# A nanobody against a fern phytocyanin domain

The surface this nanobody covers joins a short helix, a pair of strands and several loops, and it mixes hydrophobic side chains with charged ones and exposed backbone. It belongs to a phytocyanin domain-containing protein from the fern family Pteridaceae. Every structure and binding effect described here is computed, and none has been measured.

Target sequence: MGVMCARRMTEFWALSVLLLAMAGWSSAGGYGKMIVVGGKEHWRFGYNYSAWAEASGPFHAGDTLVFIYKPSTFNGITVNHNVYKLHSRKAYEQCSFAQSIILANTTQGDPGFHFTLTERNRPVYFACGIGEGLHCNEGLMKFYVVPR

Starting nanobody: EVQLLESGGGLVQPGGSLRLSCAASGRTSGLVAMGWFRQAPGKGREFVATIGLLRGTTYYGDSVKGRFTISRDNSKNTAYLQMNSLRAEDTAVYYCAAAERSKLGPGEGIAYHYWGQGTQVTVSS

The predicted pose of the binder on its target:
Amino acid sequence: MGVMCARRMTEFWALSVLLLAMAGWSSAGGYGKMIVVGGKEHWRFGYNYSAWAEASGPFHAGDTLVFIYKPSTFNGITVNHNVYKLHSRKAYEQCSFAQSIILANTTQGDPGFHFTLTERNRPVYFACGIGEGLHCNEGLMKFYVVPR
Amino acid sequence: EVQLLESGGGLVQPGGSLRLSCAASGRTSGLVAMGWFRQAPGKGREFVATIGLLRGTTYYGDSVKGRFTISRDNSKNTAYLQMNSLRAEDTAVYYCAAAERSKLGPGEGIAYHYWGQGTQVTVSS
């Protein structure tokens, strides 16, 4: 009867669309890489992202950085992250968020916040802005890239 | 393992000052932050202040900003909370807490895994 064929065709269409979407992303995006910031550490407090960035480069325009984080609760206290773009090298070195641009709030890291590098030969400075410099300074949650 | 011991609580008049201390002992070299939380009767635990142990960066809860100051003495593994301009609503048990780098999970913020037993602060006329 048509119910079995309709369910099978619906499943084939859904799988085909999913596979084509995944293949299309991989194939159509062709030359840009998807790079998880921090690798298996994700975007967390206390990992040296500057060293990670040096080891993971070179980065190119068209590459997409993926920041993975999510709010959690421990003993009734919510702990979280965000992602900022800092405006200058001085701001980056000092973990100053004046004139910075929030790229992702505390809820946008699950399953991952995607940021595509669009400019070449200009540094882009990233940091976590939680705690008014606490995560950036004490948590080492900052890095920069200079896309080629 | 890390043990935290608070001291310095007590009774104080409104507008007064009090200084809390939190001594950390045990395997303290892995600690990345120490902080203070408080809990009034029948209420949830409220964040008060934190200090990073690498560079001494401080951060305060909105209700205490400008009145309280957190500091540290790394040679004694001790954090201090100087509480000025105290108000009745500051009455609570104050808990010291500490976060260890090795217990922080991927993609997670600062979780405080070590807690002291608390010290009572009472602000009353």

Both chains are numbered sequentially, with no antibody numbering scheme. At the start, the binder's CDR1 touches target Phe45, and its CDR2 lies along the helix that carries Leu134, Asn137 and Glu138. CDR3 stretches from the target loop around Glu41 to the strand bearing Phe74. Each variant is compared with the parent sequence, meaning the best design so far.

## CDR1 and CDR2 at Phe45 and the helix

What does A33L do in CDR1? The modelled interface improves. Binder Ala33 has no consistent contact with the target, whereas leucine reaches both Phe45 and Leu134, plausibly filling space between these hydrophobic side chains. Binder Gly109 also gains backbone hydrogen bonds to target Lys70 and Ser72, although Ile110 loses touch with target His135. This variant becomes the parent sequence.

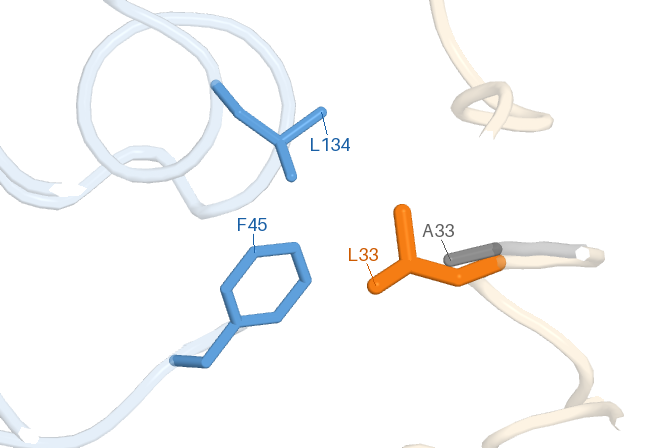
A33L beside target Phe45 and Leu134, with the old side chain gray, the new one orange and target residues blue, as in all the close-ups. Only one of the repeated predictions is pictured each time, with dashes for its possible hydrogen bonds; some don't hold up in repeat predictions, and the text doesn't count them.

How does L54S/G105R, in CDR2 and CDR3, compare? It ranks higher, and both mutations are carried forward. Ser54 gives up leucine's contact with target Leu140 but keeps the backbone hydrogen bond to Glu138. Arg105, like the glycine before it, only grazes target Arg44.

Elsewhere, binder Arg55 settles against target Glu138 and is no longer close to Lys142, while binder Arg101 leaves target Arg44 and loses its bond to the Gly46 backbone. Less repulsion between positive charges may explain the gain, but neither mutation can be credited separately.

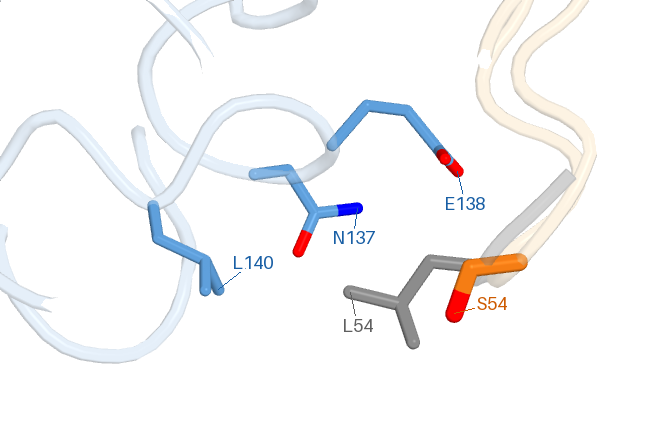
L54S with target Asn137, Glu138 and Leu140.

What follows from L33R/L53F/S54D? The variant ranks far lower and cannot be placed reliably on the target, so only the old contacts offer clues. Arg33 would bring a charge to where leucine meets target Phe45. Phe53 would add a ring near target Glu138, and Asp54 would put a negative charge beside that same glutamate. Any of these could be responsible.

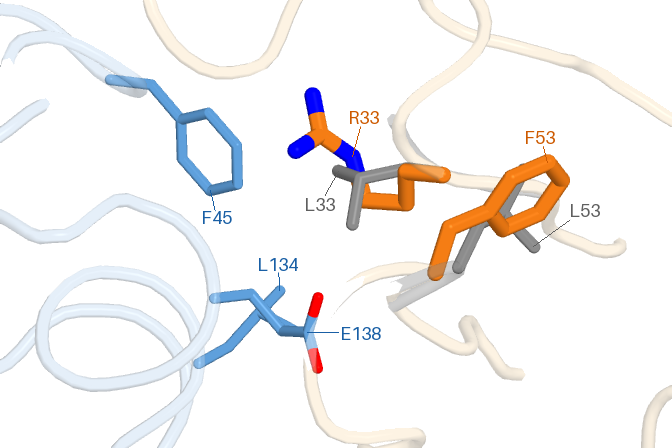
L33R and L53F, laid onto the parent's pose, with target Phe45, Leu134 and Glu138.

Does R55K make a difference in CDR2? It is predicted to be harmless, with no clear gain, and the parent sequence stays. Lysine loses arginine's hydrogen bond to the side chain of target Asn137. It still bonds to that residue's backbone, lies against Asn137 and Glu138, and keeps its own backbone bond to Glu138. Either long, positive side chain appears to suit this spot.

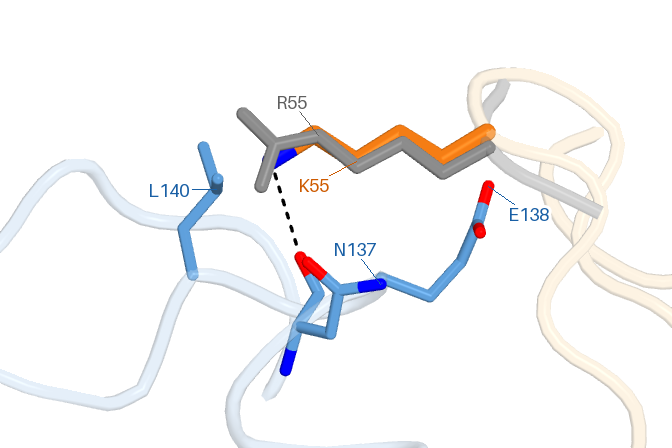
R55K with target Asn137, Glu138 and Leu140.

## CDR3 and its neighbours around Phe45 and Lys70

What happens with G52F/I110V? The pair is predicted to be very harmful, leaving no dependable model of the complex. In the parent, binder Gly52 sits just within reach of target Leu134 and Glu138, where a phenyl ring may not fit. Valine would also shorten the CDR3 side chain that rests on target Phe45. Crowding at position 52 is a reasonable guess, but the two effects are not separated.

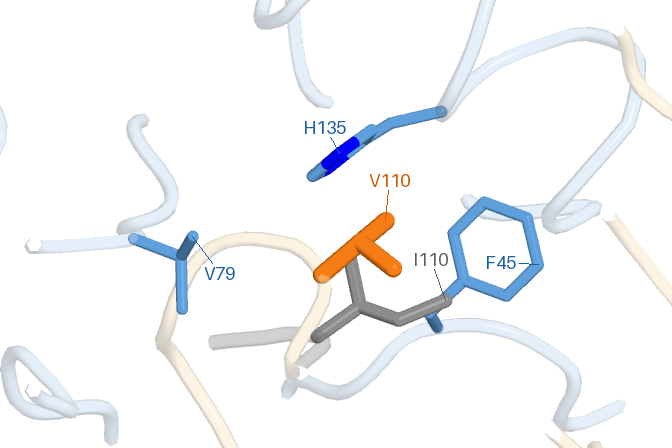
I110V, laid onto the parent's pose, with target Phe45, Val79 and His135.

How does the CDR3 pair G107L/Y112Q fare? The modelled interface deteriorates sharply. Binder Gly107 forms backbone-to-backbone hydrogen bonds with target Glu41 and Lys70, and leucine exchanges these for side-chain contact with Tyr69 and Lys70. Binder Glu108 loses its backbone bond to target His81, and Gln112 lacks tyrosine's light touch on Phe74. Glycine probably allows a close backbone approach that leucine prevents, though position 112 may share the blame.

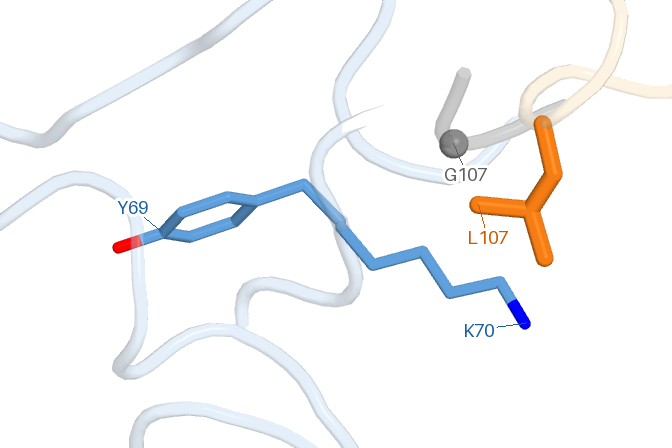
G107L with target Tyr69 and Lys70, the old binder laid onto the new pose.

What is the effect of I110P alone? It ranks about level with the parent sequence and is not adopted here. Proline keeps isoleucine's contact with target Phe45 and adds Val79 and His135, so its nonpolar ring seems at home. Meanwhile, binder Arg55 loses its bond to the backbone of target Asn137. Extra contacts do not necessarily add up to a better design.

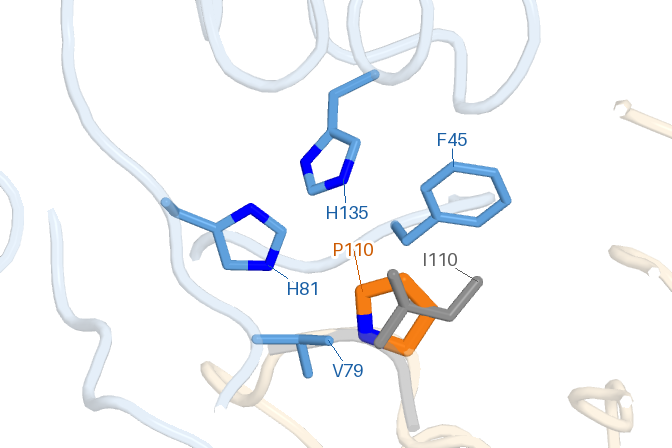
I110P with target Phe45, Val79, His81 and His135.

And what of R105P, earlier in the same loop? This proline is predicted to be harmful. Both it and the arginine merely brush target Arg44, and binder Ile110 even gains a contact with target Val79. The contacts do not explain the drop, although proline could restrict the shape of the loop.

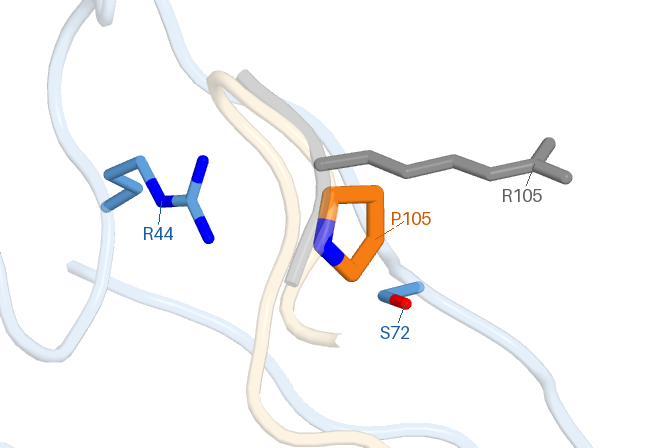
R105P with target Arg44 and Ser72.

Where does I110D/A111S stand? It ranks lower. Binder Asp110 still meets target Phe45 and Ser111 still meets Phe74, but polar groups now face aromatic rings. Binder Pro106 loses contact with target His42, and Glu108 loses its backbone bond to His81. The cost of shielding aspartate's charge from water is a likely contributor, though serine's share is unknown.

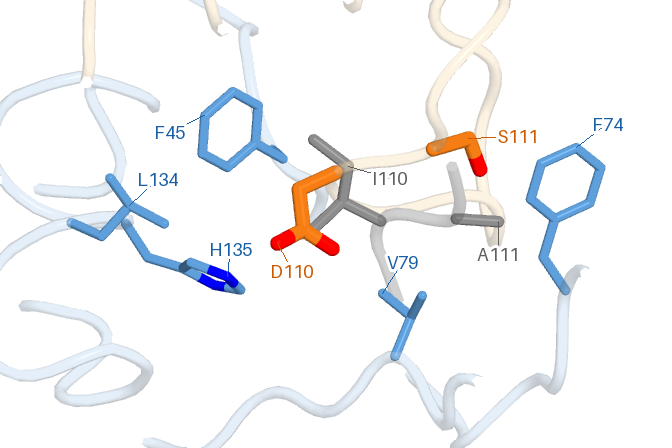
I110D and A111S with target Phe45, Phe74, Val79, Leu134 and His135.

How does the complex respond to V32T/L33I/Y112K? The variant ranks much lower, and its position on the target is uncertain. Binder Val32 and Leu33 both lean on target Phe45 in the parent. Threonine would bring a hydroxyl to that hydrophobic patch, and isoleucine would move the side-chain branch nearer the backbone. Lys112 also replaces an aromatic ring with a charge near target Phe74, so the cause remains open.

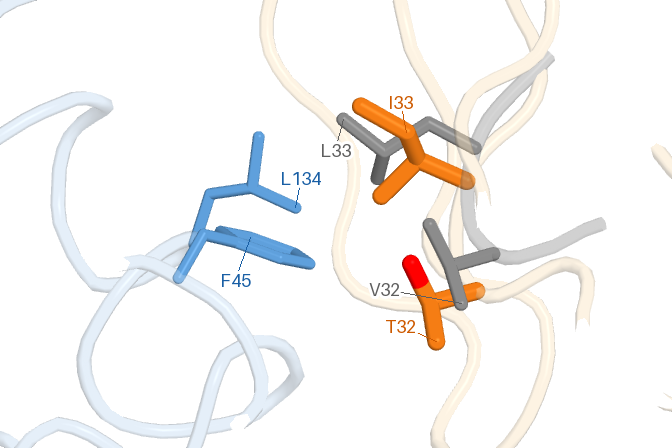
L33I and V32T with target Phe45 and Leu134.

What does R105W do? The modelled interface deteriorates badly. Tryptophan finds no lasting partner where arginine grazed target Arg44, and binder Arg55 loses its bond to the Asn137 backbone. That bond also disappears with I110P at no overall cost, so the contacts explain little. Like R105P, this suggests that position 105 matters in some indirect way.

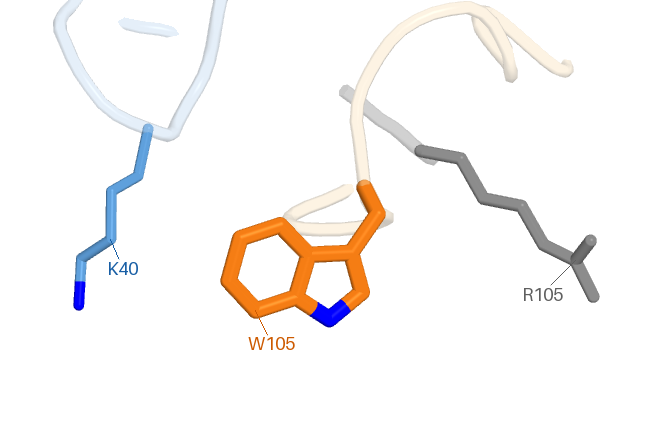
R105W with target Lys40.

## The Phe74 strand and the helix across the site

What comes of combining R55K/I110P/A111I? The combination is predicted to be helpful and becomes the parent sequence. Binder Lys55 holds target Asn137 and Glu138 as it did alone, and Pro110 again touches Phe45, Val79 and His135. Ile111 keeps alanine's contact with target Phe74 and extends to Ser72. Binder His113 now rests against Phe74 too, and the binder's framework Arg45 hydrogen-bonds to target Asn75.

Since R55K and I110P were each neutral, better coverage of Phe74 is an attractive explanation. A111I is never tested alone, however, and the mutations may work together.

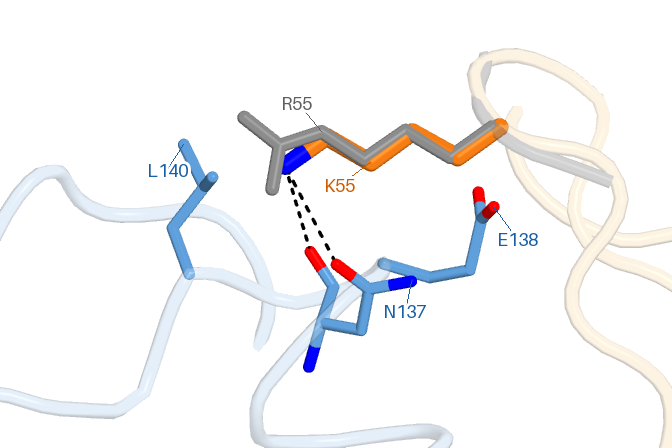
R55K with target Asn137, Glu138 and Leu140.

What is the result of G107Y/E108G/Y112H? It ranks far below the parent sequence. Binder Tyr107 touches target Lys70 but lacks glycine's backbone bonds to Glu41 and Lys70. Gly108 loses the bond to target His81 and most of the contact with Ser72, while His112 has no regular partner. As with G107L, a bulky residue at 107 accompanies the loss of backbone pairing, but again other mutations are present.

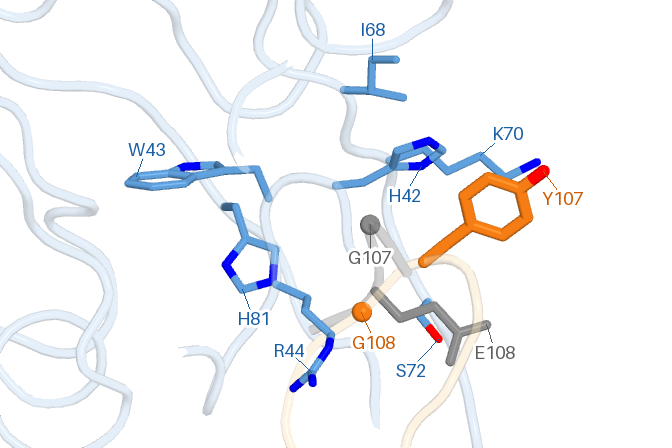
G107Y and E108G with target His42, Trp43, Arg44, Ile68, Lys70, Ser72 and His81.

How does I111T compare? It is predicted to be harmless but no better, so isoleucine stays. Threonine keeps the contact with target Phe74 and loses Ser72, while binder Glu108 gains a contact with target Lys70. Both residues branch at the beta carbon, suggesting that a compact branched shape is enough here even with a hydroxyl.

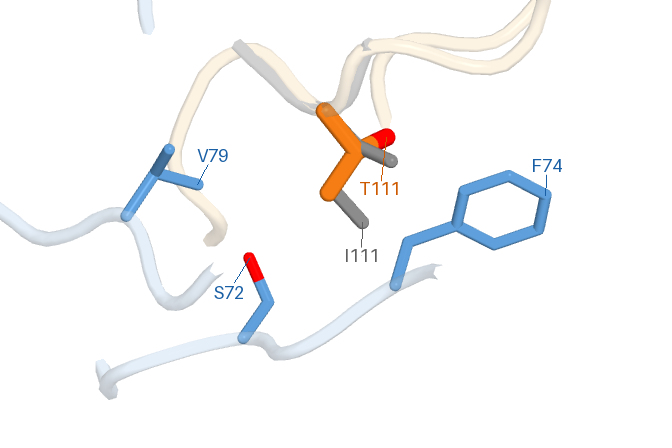
I111T with target Ser72, Phe74 and Val79.

What about L104P/I111Q/Y112I? The set is predicted to be strongly harmful. Binder Pro104 only skims target Phe45, where leucine made firm contact, and Gln111 engages neither Ser72 nor Phe74. Ile112 does reach Phe74, but binder His113 loses it. Poorer coverage of both aromatic rings may account for the result, with no single mutation singled out.

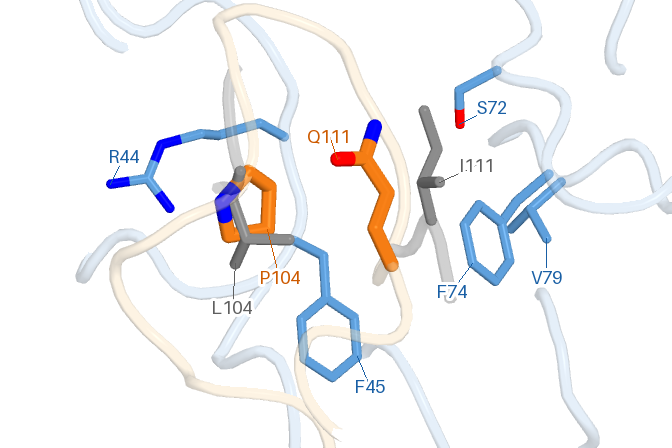
I111Q and L104P with target Arg44, Phe45, Ser72, Phe74 and Val79.

What does K55N change? The modelled interface deteriorates greatly. Asparagine stays against target Glu138 and keeps the backbone bond to it, but no longer reaches Asn137. Binder Thr57 loses its hydrogen bonds to Glu138, and binder Arg45 its bond to Asn75. Because arginine and lysine both serve here, length, positive charge or both probably help seat CDR2 on the helix.

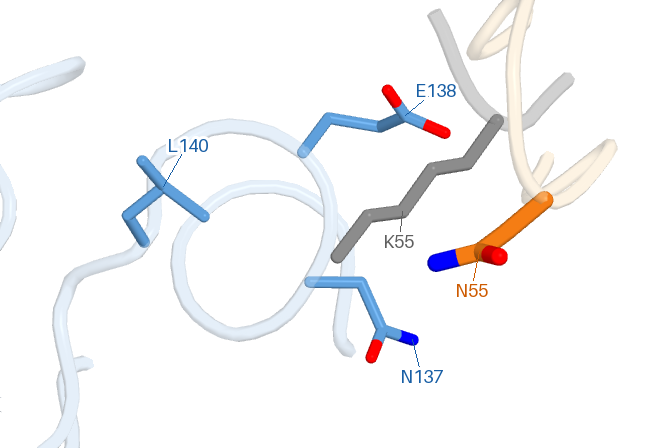
K55N with target Asn137, Glu138 and Leu140.

How does L33F/Y59F/E108Q rank? It comes out lower. Binder Phe33 keeps target Phe45, and Phe59 keeps Gly131 and Glu132, but both lose Leu134. Gln108 retains the backbone bond to target His81 while losing contact with Ser72. Reduced coverage of Leu134 is one possible cause, and the removal of a negative charge near target Lys70 is another.

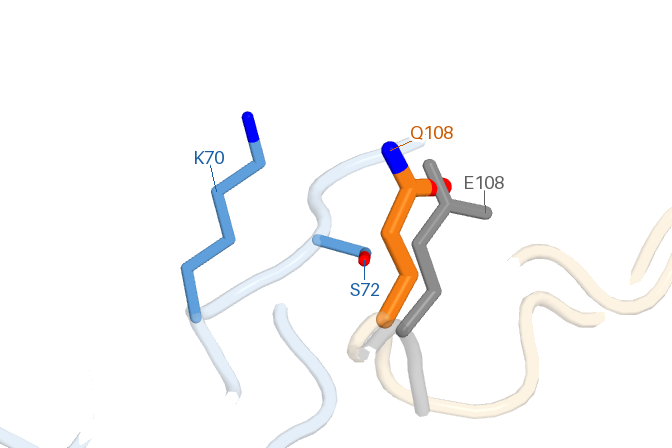
E108Q with target Lys70 and Ser72.

## The whole interface

The best design overall is the parent sequence established by R55K/I110P/A111I. It carries A33L/L54S/R55K/G105R/I110P/A111I, ranks far higher than the starting nanobody and has a confidently predicted interface.

Final nanobody: EVQLLESGGGLVQPGGSLRLSCAASGRTSGLVLMGWFRQAPGKGREFVATIGLSKGTTYYGDSVKGRFTISRDNSKNTAYLQMNSLRAEDTAVYYCAAAERSKLRPGEGPIYHYWGQGTQVTVSS

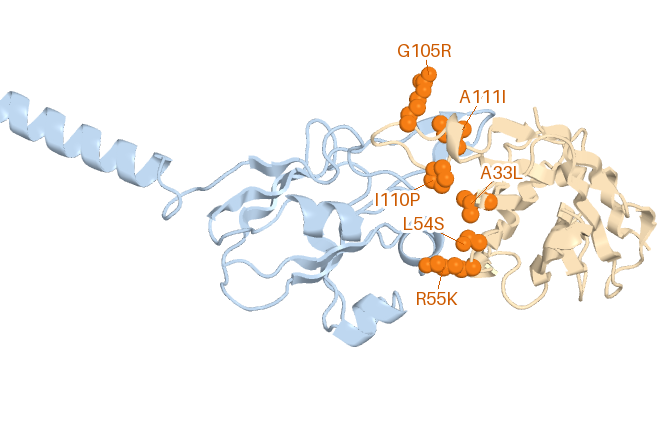
The final complex, with the target pale blue, the binder pale orange and the side chains that differ from the start as orange spheres.

The predictions favor nonpolar coverage of target Phe45 by binder Val32, Leu33, Leu104 and Pro110, with Leu33 also reaching Leu134. Isoleucine can serve at 110 too. Against target Phe74, they favor a compact branched residue at 111, either isoleucine or threonine, alongside His113.

At the helix, the favored designs have lysine or arginine at 55 and hydrogen bonds from binder residues 54 to 57 to target Glu138. Binder Tyr59 lies over Gly131, Glu132 and Leu134, and Lys65 forms a salt bridge with Glu132. In CDR3, they keep Gly107 paired with the backbone of target Glu41 and Lys70, Glu108 bonded to His81, and arginine at 105 despite its scant contact.

The clearest changes to avoid are asparagine at 55 and proline or tryptophan at 105. On the weaker evidence of combined mutations, the predictions also disfavor bulk at 52 or 107, charge at 33 or 110, and replacing Tyr112.